# A minibinder against the flavin reductase RutF from Micromonospora

An arginine on a proline-rich loop marks one side of the binding site on RutF, a Micromonospora NADH-FMN oxidoreductase of the flavin reductase (DIM6/NTAB) family. Beside it, helices present a surface of aromatic and aliphatic side chains bordered by charges. All structures and binding effects described here are computed, and confirming them would take experiments.

The target sequence, possibly a single domain of the protein, is: MDEDDLSVPHRPDTGWLCADCARPWPCPIFRGRLRILYHRESDKLVTFMEHFRERAAEELTDLSPAEIEARFLGWISDPPPRRRLRSI

The starting 89-residue minibinder is: HLMSRREQRRFGRELSDRLARLLRFMGFRRVRVRHRVRDSTLFVEVRYEDRGRRIVRRFEVDLSKFKAEDFEDNVGGALAAIYLAIMRQ

The binder meets the site mainly through two helices. The first lies against target Arg33, Ile36 and Leu37, and the second against target Phe48, His51 and Phe52. Each variant is built on, and compared with, the best design so far, called the template. Mutations always refer to the binder.

## The edges of the interface

Arg29Ala shortens a loop residue that has no stable contact with the target. The variant is predicted to bind about as well as the template, which is retained. Alanine makes no lasting contact either, suggesting that the long, charged side chain contributes little here.

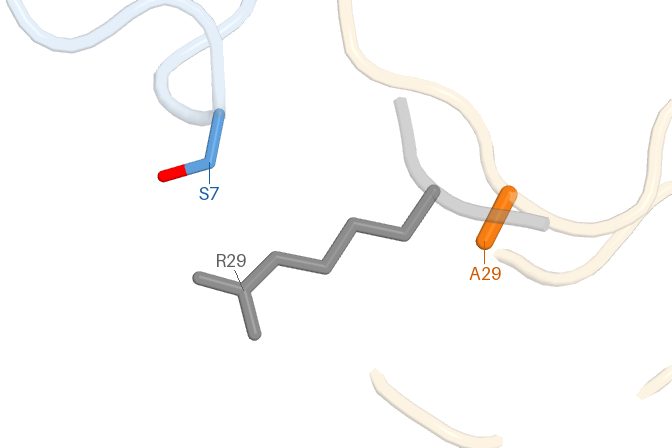
Arg29Ala near target Ser7, with the old side chain in gray, the new one in orange and target residues in blue. Here and below, any dashes link polar atoms that lie close in one sampled model; a bond that most other predictions lack is treated as absent in the text.

Glu72Met replaces a second-helix glutamate that only grazes target Lys44 and Thr47. Predicted affinity holds steady, and the template is unchanged. Methionine packs against target Lys44, but this peripheral contact seems worth no more than having an acid near the lysine.

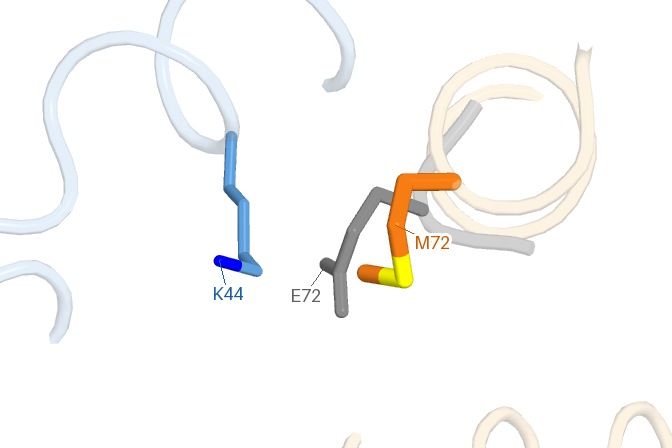
Glu72Met beside target Lys44.

## The helical faces

Leu79Phe enlarges a second-helix residue that rests on target Phe48. The mutation is predicted to make a looser binder and is not kept. No reliable bound arrangement emerges, so the new contacts are unknown. A rigid ring may need more room than the leucine occupies.

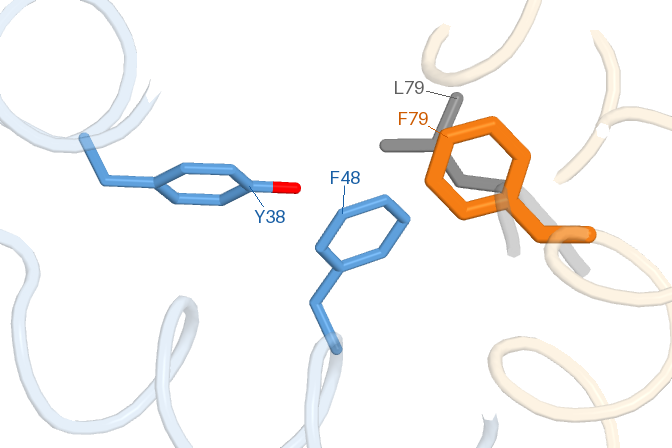
Leu79Phe with target Tyr38 and Phe48.

Leu79Tyr/Leu84Val changes the same leucine together with one that packs against target Phe52 and Arg55. Predicted affinity stands below that of the template, and the pair is dropped. The binder again cannot be placed with confidence. Tyrosine may crowd position 79, while valine is shorter than leucine and less suited to a helix, but their effects cannot be separated.

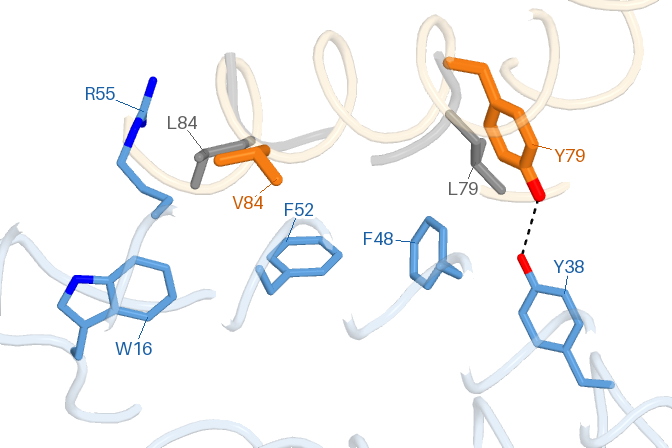
Leu79Tyr/Leu84Val with target Trp16, Tyr38, Phe48, Phe52 and Arg55.

Leu84Pro alters only the leucine that meets target Phe52 and Arg55. With proline in place, the binder is expected to bind more loosely, so leucine stays. The model gives no dependable complex. Proline lacks the backbone amide hydrogen that a helix needs, and it probably distorts this one while also giving up leucine's reach.

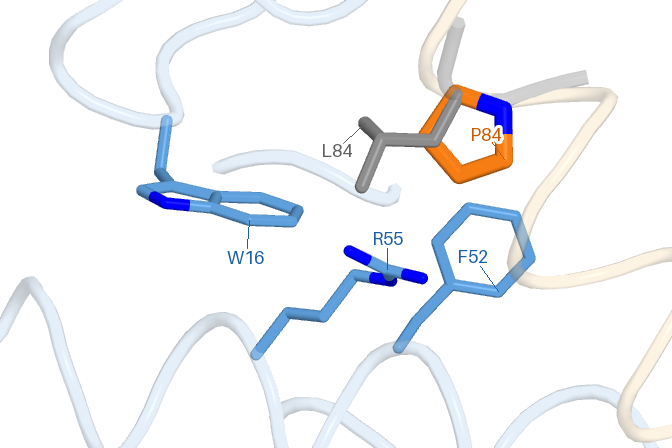
Leu84Pro with target Trp16, Phe52 and Arg55.

Phe25Trp/Leu79Tyr enlarges a first-helix residue lying against target Arg33, Ile36 and Leu37, along with the leucine on target Phe48. The variant is predicted to bind less avidly than the template and is set aside. Its placement is uncertain. Every variant with a ring at position 79 has fared this way, so tryptophan need not be the cause.

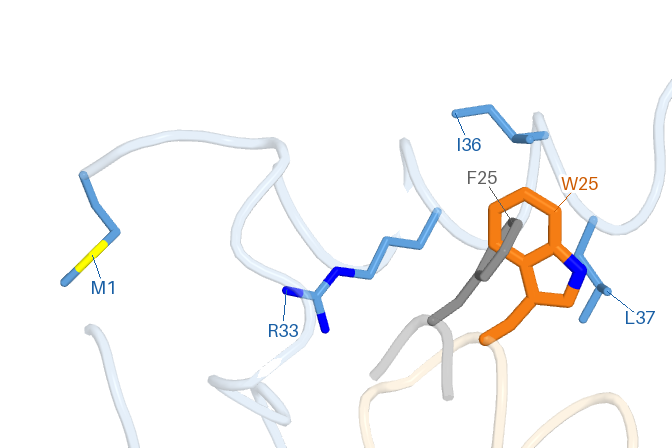
Phe25Trp with target Met1, Arg33, Ile36 and Leu37.

Ala80Ile/Met87Tyr adds bulk at two second-helix positions. The alanine sits against target Phe48, His51 and Phe52, and the methionine against target Arg11, the loop arginine, and Pro12. Predicted affinity declines, and neither mutation is kept. Without a credible docked structure, crowding at either position is only a plausible explanation.

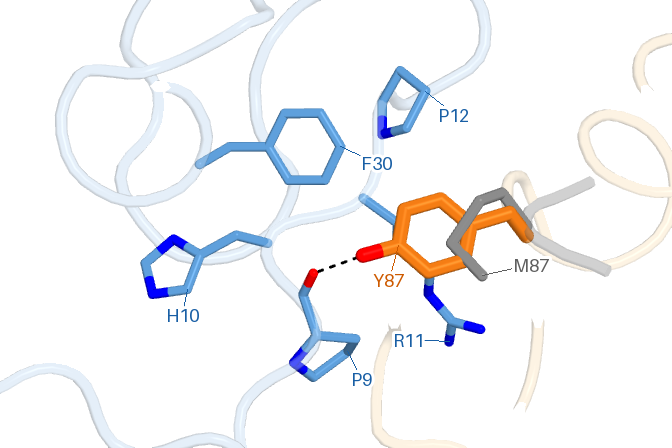
Met87Tyr with target Pro9, His10, Arg11, Pro12 and Phe30.

## The loop after the first helix

Gly27Asn adds a side chain where the binder just brushes target Leu6. It is expected to make the binder neither tighter nor looser, and glycine is retained. Asparagine hydrogen-bonds to the backbone of target Leu6 and packs against target Ser7, while binder Met87 gains contact with target Trp25 and Phe52. A hydrogen bond at this edge may simply replace one to water.

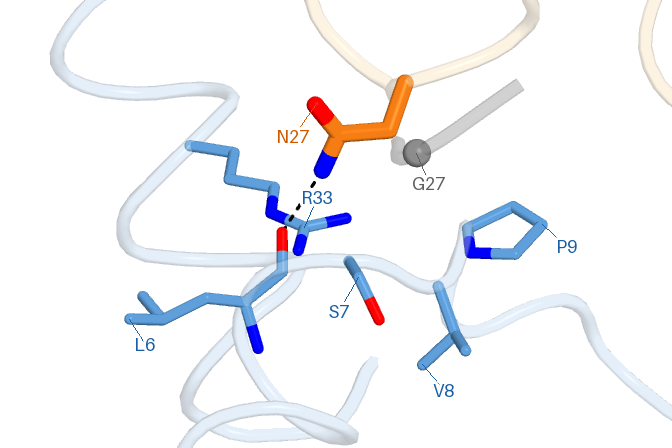
Gly27Asn with target Leu6, Ser7, Val8, Pro9 and Arg33.

Phe28Tyr adds a hydroxyl to a loop ring that packs against target Arg11. Predicted affinity stands far above that of the template, and this variant becomes the new template. Tyrosine keeps the arginine contact and also reaches target Pro9, and the backbone of binder Gly27 hydrogen-bonds to that of target Leu6.

Aromatic rings stack well on proline, and a hydroxyl suits a partly exposed site, so tyrosine may seat the two loops together more securely. Binder Met87 also reaches target Trp25 and Phe52, but it did so with Gly27Asn to no net benefit.

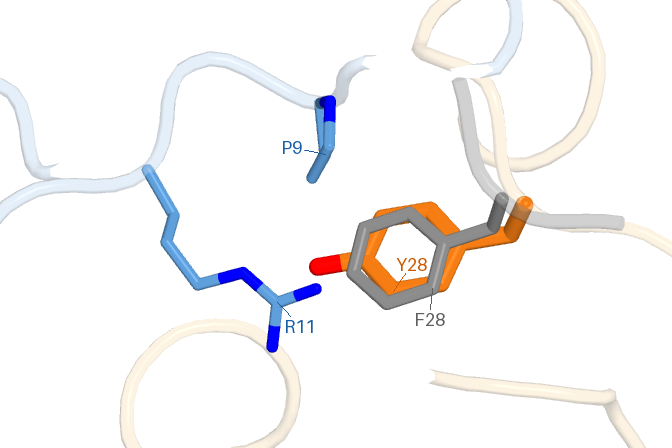
Phe28Tyr with target Pro9 and Arg11.

## The two helices and their flanks

Leu22Ile/Arg88Tyr changes a first-helix leucine that contacts target Leu37 and Phe48, and an arginine near the binder's C terminus. That arginine packs on target Trp16 and forms a salt bridge with target Glu59, although it also lies near the like charge of target Arg55. With both mutations, the binder is expected to bind far more loosely, and the template stands.

Isoleucine keeps the leucine's partners. Tyrosine instead lies against target Pro12 and Asp13 and hydrogen-bonds to the latter's backbone. Losing the salt bridge and tryptophan contact is a likely cost, though a contribution from the β-branched isoleucine cannot be excluded.

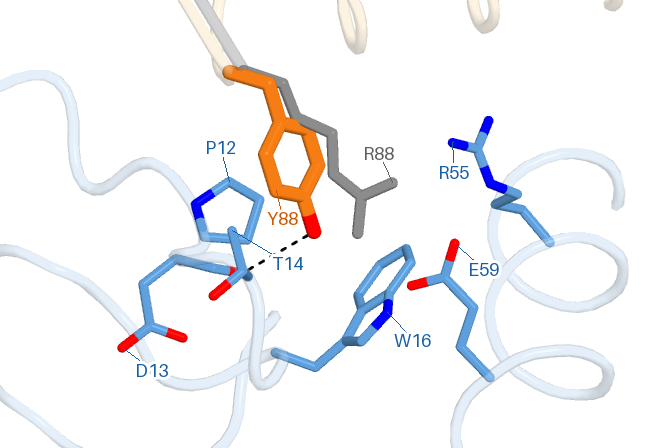
Arg88Tyr with target Pro12, Asp13, Thr14, Trp16, Arg55 and Glu59.

Arg18Val/Arg24Pro replaces two first-helix arginines, the former close to the positive charge of target Lys44 and the latter without a stable target contact. The variant is predicted to bind much less avidly than the template and is discarded.

Neither new residue engages the target. Binder Gly77 gains a backbone hydrogen bond to target His51, but binder Leu22, Met26 and Glu72 lose contact with target Phe48, Leu34 and Lys44, respectively. These scattered losses would fit a helix disturbed by proline, although valine may share the responsibility.

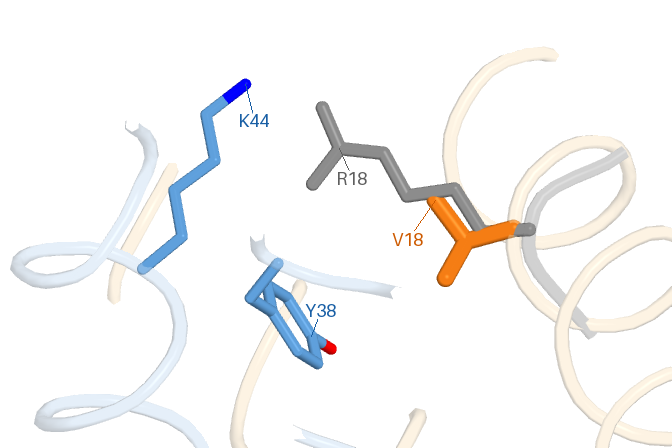
Arg18Val with target Tyr38 and Lys44.

Met87Ala trims a side chain that now touches target Arg11, Pro12, Trp25 and Phe52. Predicted affinity improves, and the variant becomes the template.

Alanine retains only target Arg11 and Pro12. Elsewhere, binder Leu22, Ala80 and Leu84 lose contact with target Phe48, His51 and Arg55, respectively. However, target His51 gains hydrogen bonds from the side chain and backbone of binder Asp73 and the backbone of binder Gly77. The smaller residue may let the second helix settle into a better position for these bonds.

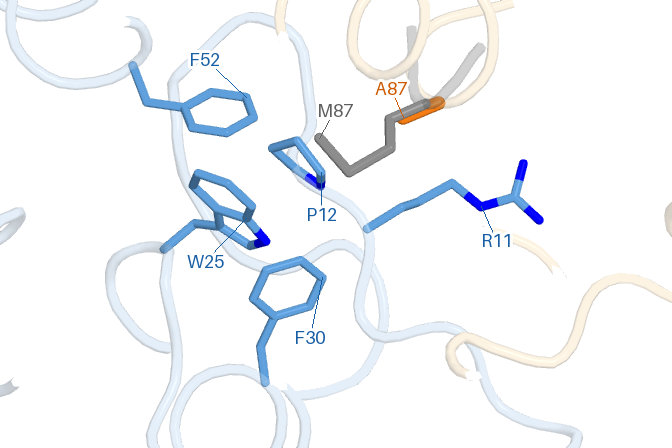
Met87Ala with target Arg11, Pro12, Trp25, Phe30 and Phe52.

Arg18Gln/Gly77Ala neutralizes the arginine near target Lys44 and adds a methyl group to the glycine whose backbone bonds to target His51. The pair is predicted to make a looser binder and is not carried forward.

Glutamine only skims target Tyr38, while alanine keeps the hydrogen bond and also packs against the histidine. Binder Leu22 and Tyr28 gain contact with target Phe48 and Pro9, respectively, and binder Glu72 loses target Lys44. These changes do not clearly explain the decline.

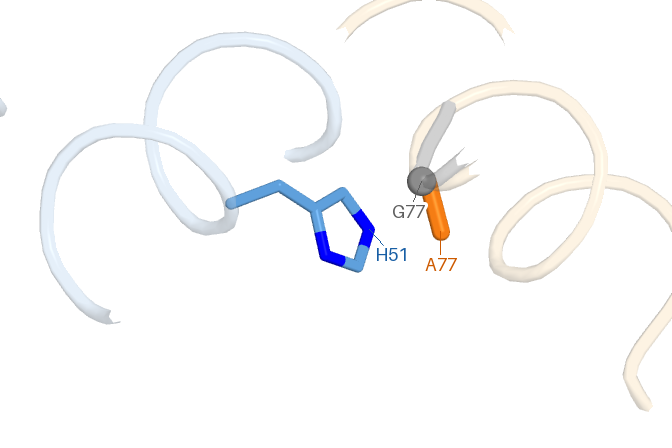
Gly77Ala beside target His51.

Phe25Arg/Arg29Lys replaces the ring lying against target Arg33, Ile36 and Leu37 and makes a conservative change at a loop position with no stable contact. Predicted affinity stands above that of the template, and both mutations are carried forward.

Binder Arg25 packs against target Arg33 and Ile36 but not Leu37, binder Lys29 remains free, and the backbone bond between binder Gly27 and target Leu6 is lost. The contacts do not account for the gain. Position 25 is the likelier source, given the neutral result for Arg29Ala, but neither mutation is tested alone.

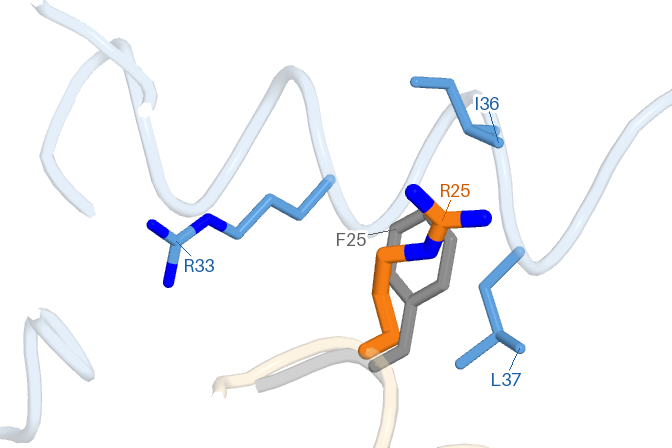
Phe25Arg with target Arg33, Ile36 and Leu37.

## Polar and charged groups around the site

Asp50Glu lengthens a strand residue that forms a salt bridge with target Arg11. With glutamate, the binder is expected to bind as before, and aspartate is retained. The salt bridge persists, suggesting that the flexible arginine accommodates an acid of either length.

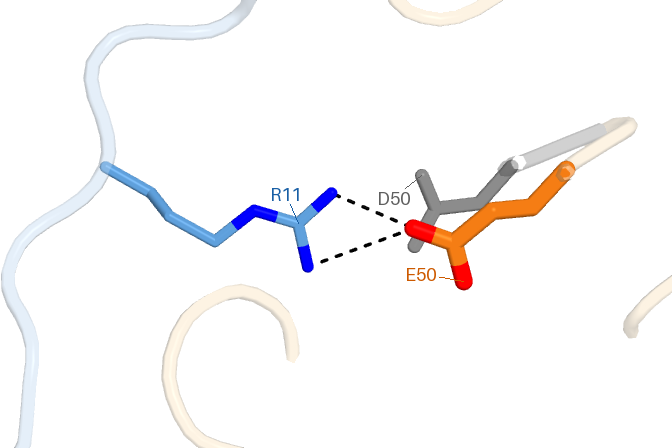
Asp50Glu beside target Arg11.

Arg18Lys/Arg25Met changes the arginine near target Lys44 and the one packed against target Arg33 and Ile36. The variant is predicted to bind far less avidly than the template and is rejected.

Lysine packs against target Tyr38 and forms a salt bridge with target Glu41, and methionine keeps both partners at position 25. Binder Arg21 and Asp73 also gain contact with target Leu37 and Thr47, respectively. These apparently favorable contacts leave the large decline unexplained, and it cannot be assigned to either mutation.

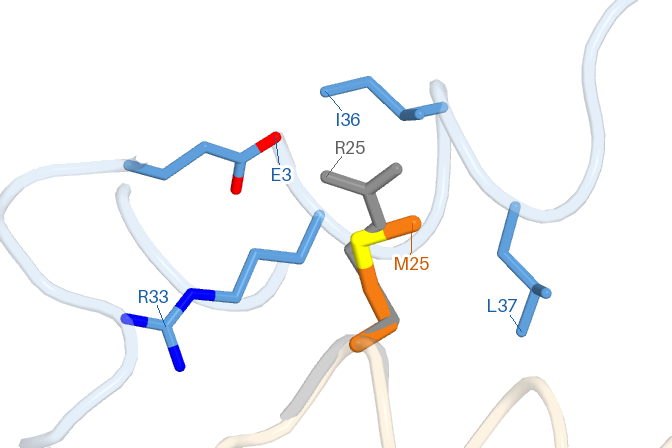
Arg25Met with target Glu3, Arg33, Ile36 and Leu37.

Leu79Asn puts a polar side chain of similar size in place of the leucine on target Phe48. Predicted affinity holds steady, so the template is unchanged. Asparagine still packs against the ring, and binder Arg88 comes near the like charge of target Arg55. Alongside the earlier aromatic substitutions, this suggests that size matters more than hydrophobicity at position 79.

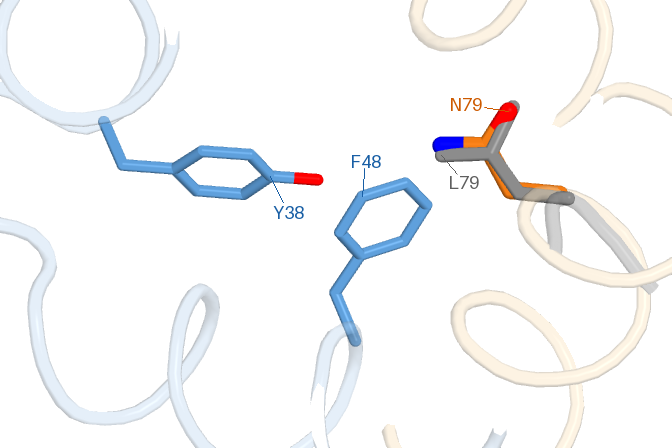
Leu79Asn with target Tyr38 and Phe48.

## The complete interface

The best design overall carries Phe25Arg/Phe28Tyr/Arg29Lys/Met87Ala. Its interface is modelled with confidence, and it is predicted to bind far better than the starting design.

Its sequence is: HLMSRREQRRFGRELSDRLARLLRRMGYKRVRVRHRVRDSTLFVEVRYEDRGRRIVRRFEVDLSKFKAEDFEDNVGGALAAIYLAIARQ

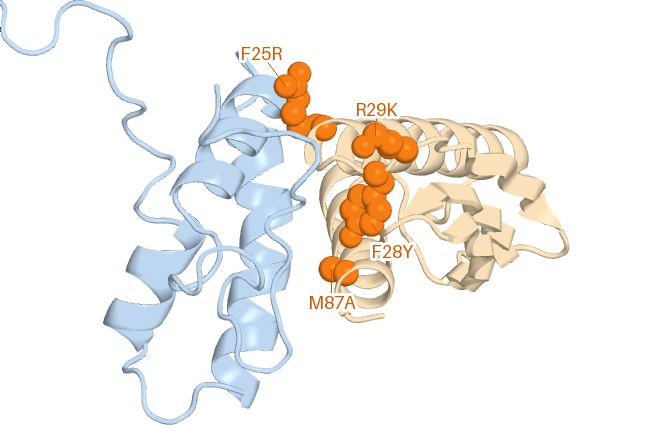
The whole final complex, with the target in pale blue, the binder in pale orange and the side chains that differ from the start as orange spheres.

## What the target favors

Along the target's loop, the predictions favor tyrosine at binder position 28 against target Pro9, a small residue at 87 against target Arg11 and Pro12, and either acid at 50 to pair with target Arg11.

On the target's aromatic surface, they favor a compact side chain at binder position 79 against target Phe48. The best design also keeps binder Ala80, Tyr83 and Leu84 around target Phe52, with binder Asp73 and Gly77 hydrogen-bonded to target His51. Binder Leu22 and Met26 cover the hydrophobic patch around target Leu37 and Phe30.

Arginine appears preferable at binder position 88, where it reaches target Trp16 and Glu59, and at 18 and 25, although the evidence for all three comes from paired mutations. Binder positions 27, 29 and 72 tolerate the substitutions tried.

The predictions argue against aromatic rings at position 79, added bulk at 80 and 87 together, and proline within either helix. They also show that an extra contact or salt bridge does not by itself signal a better design.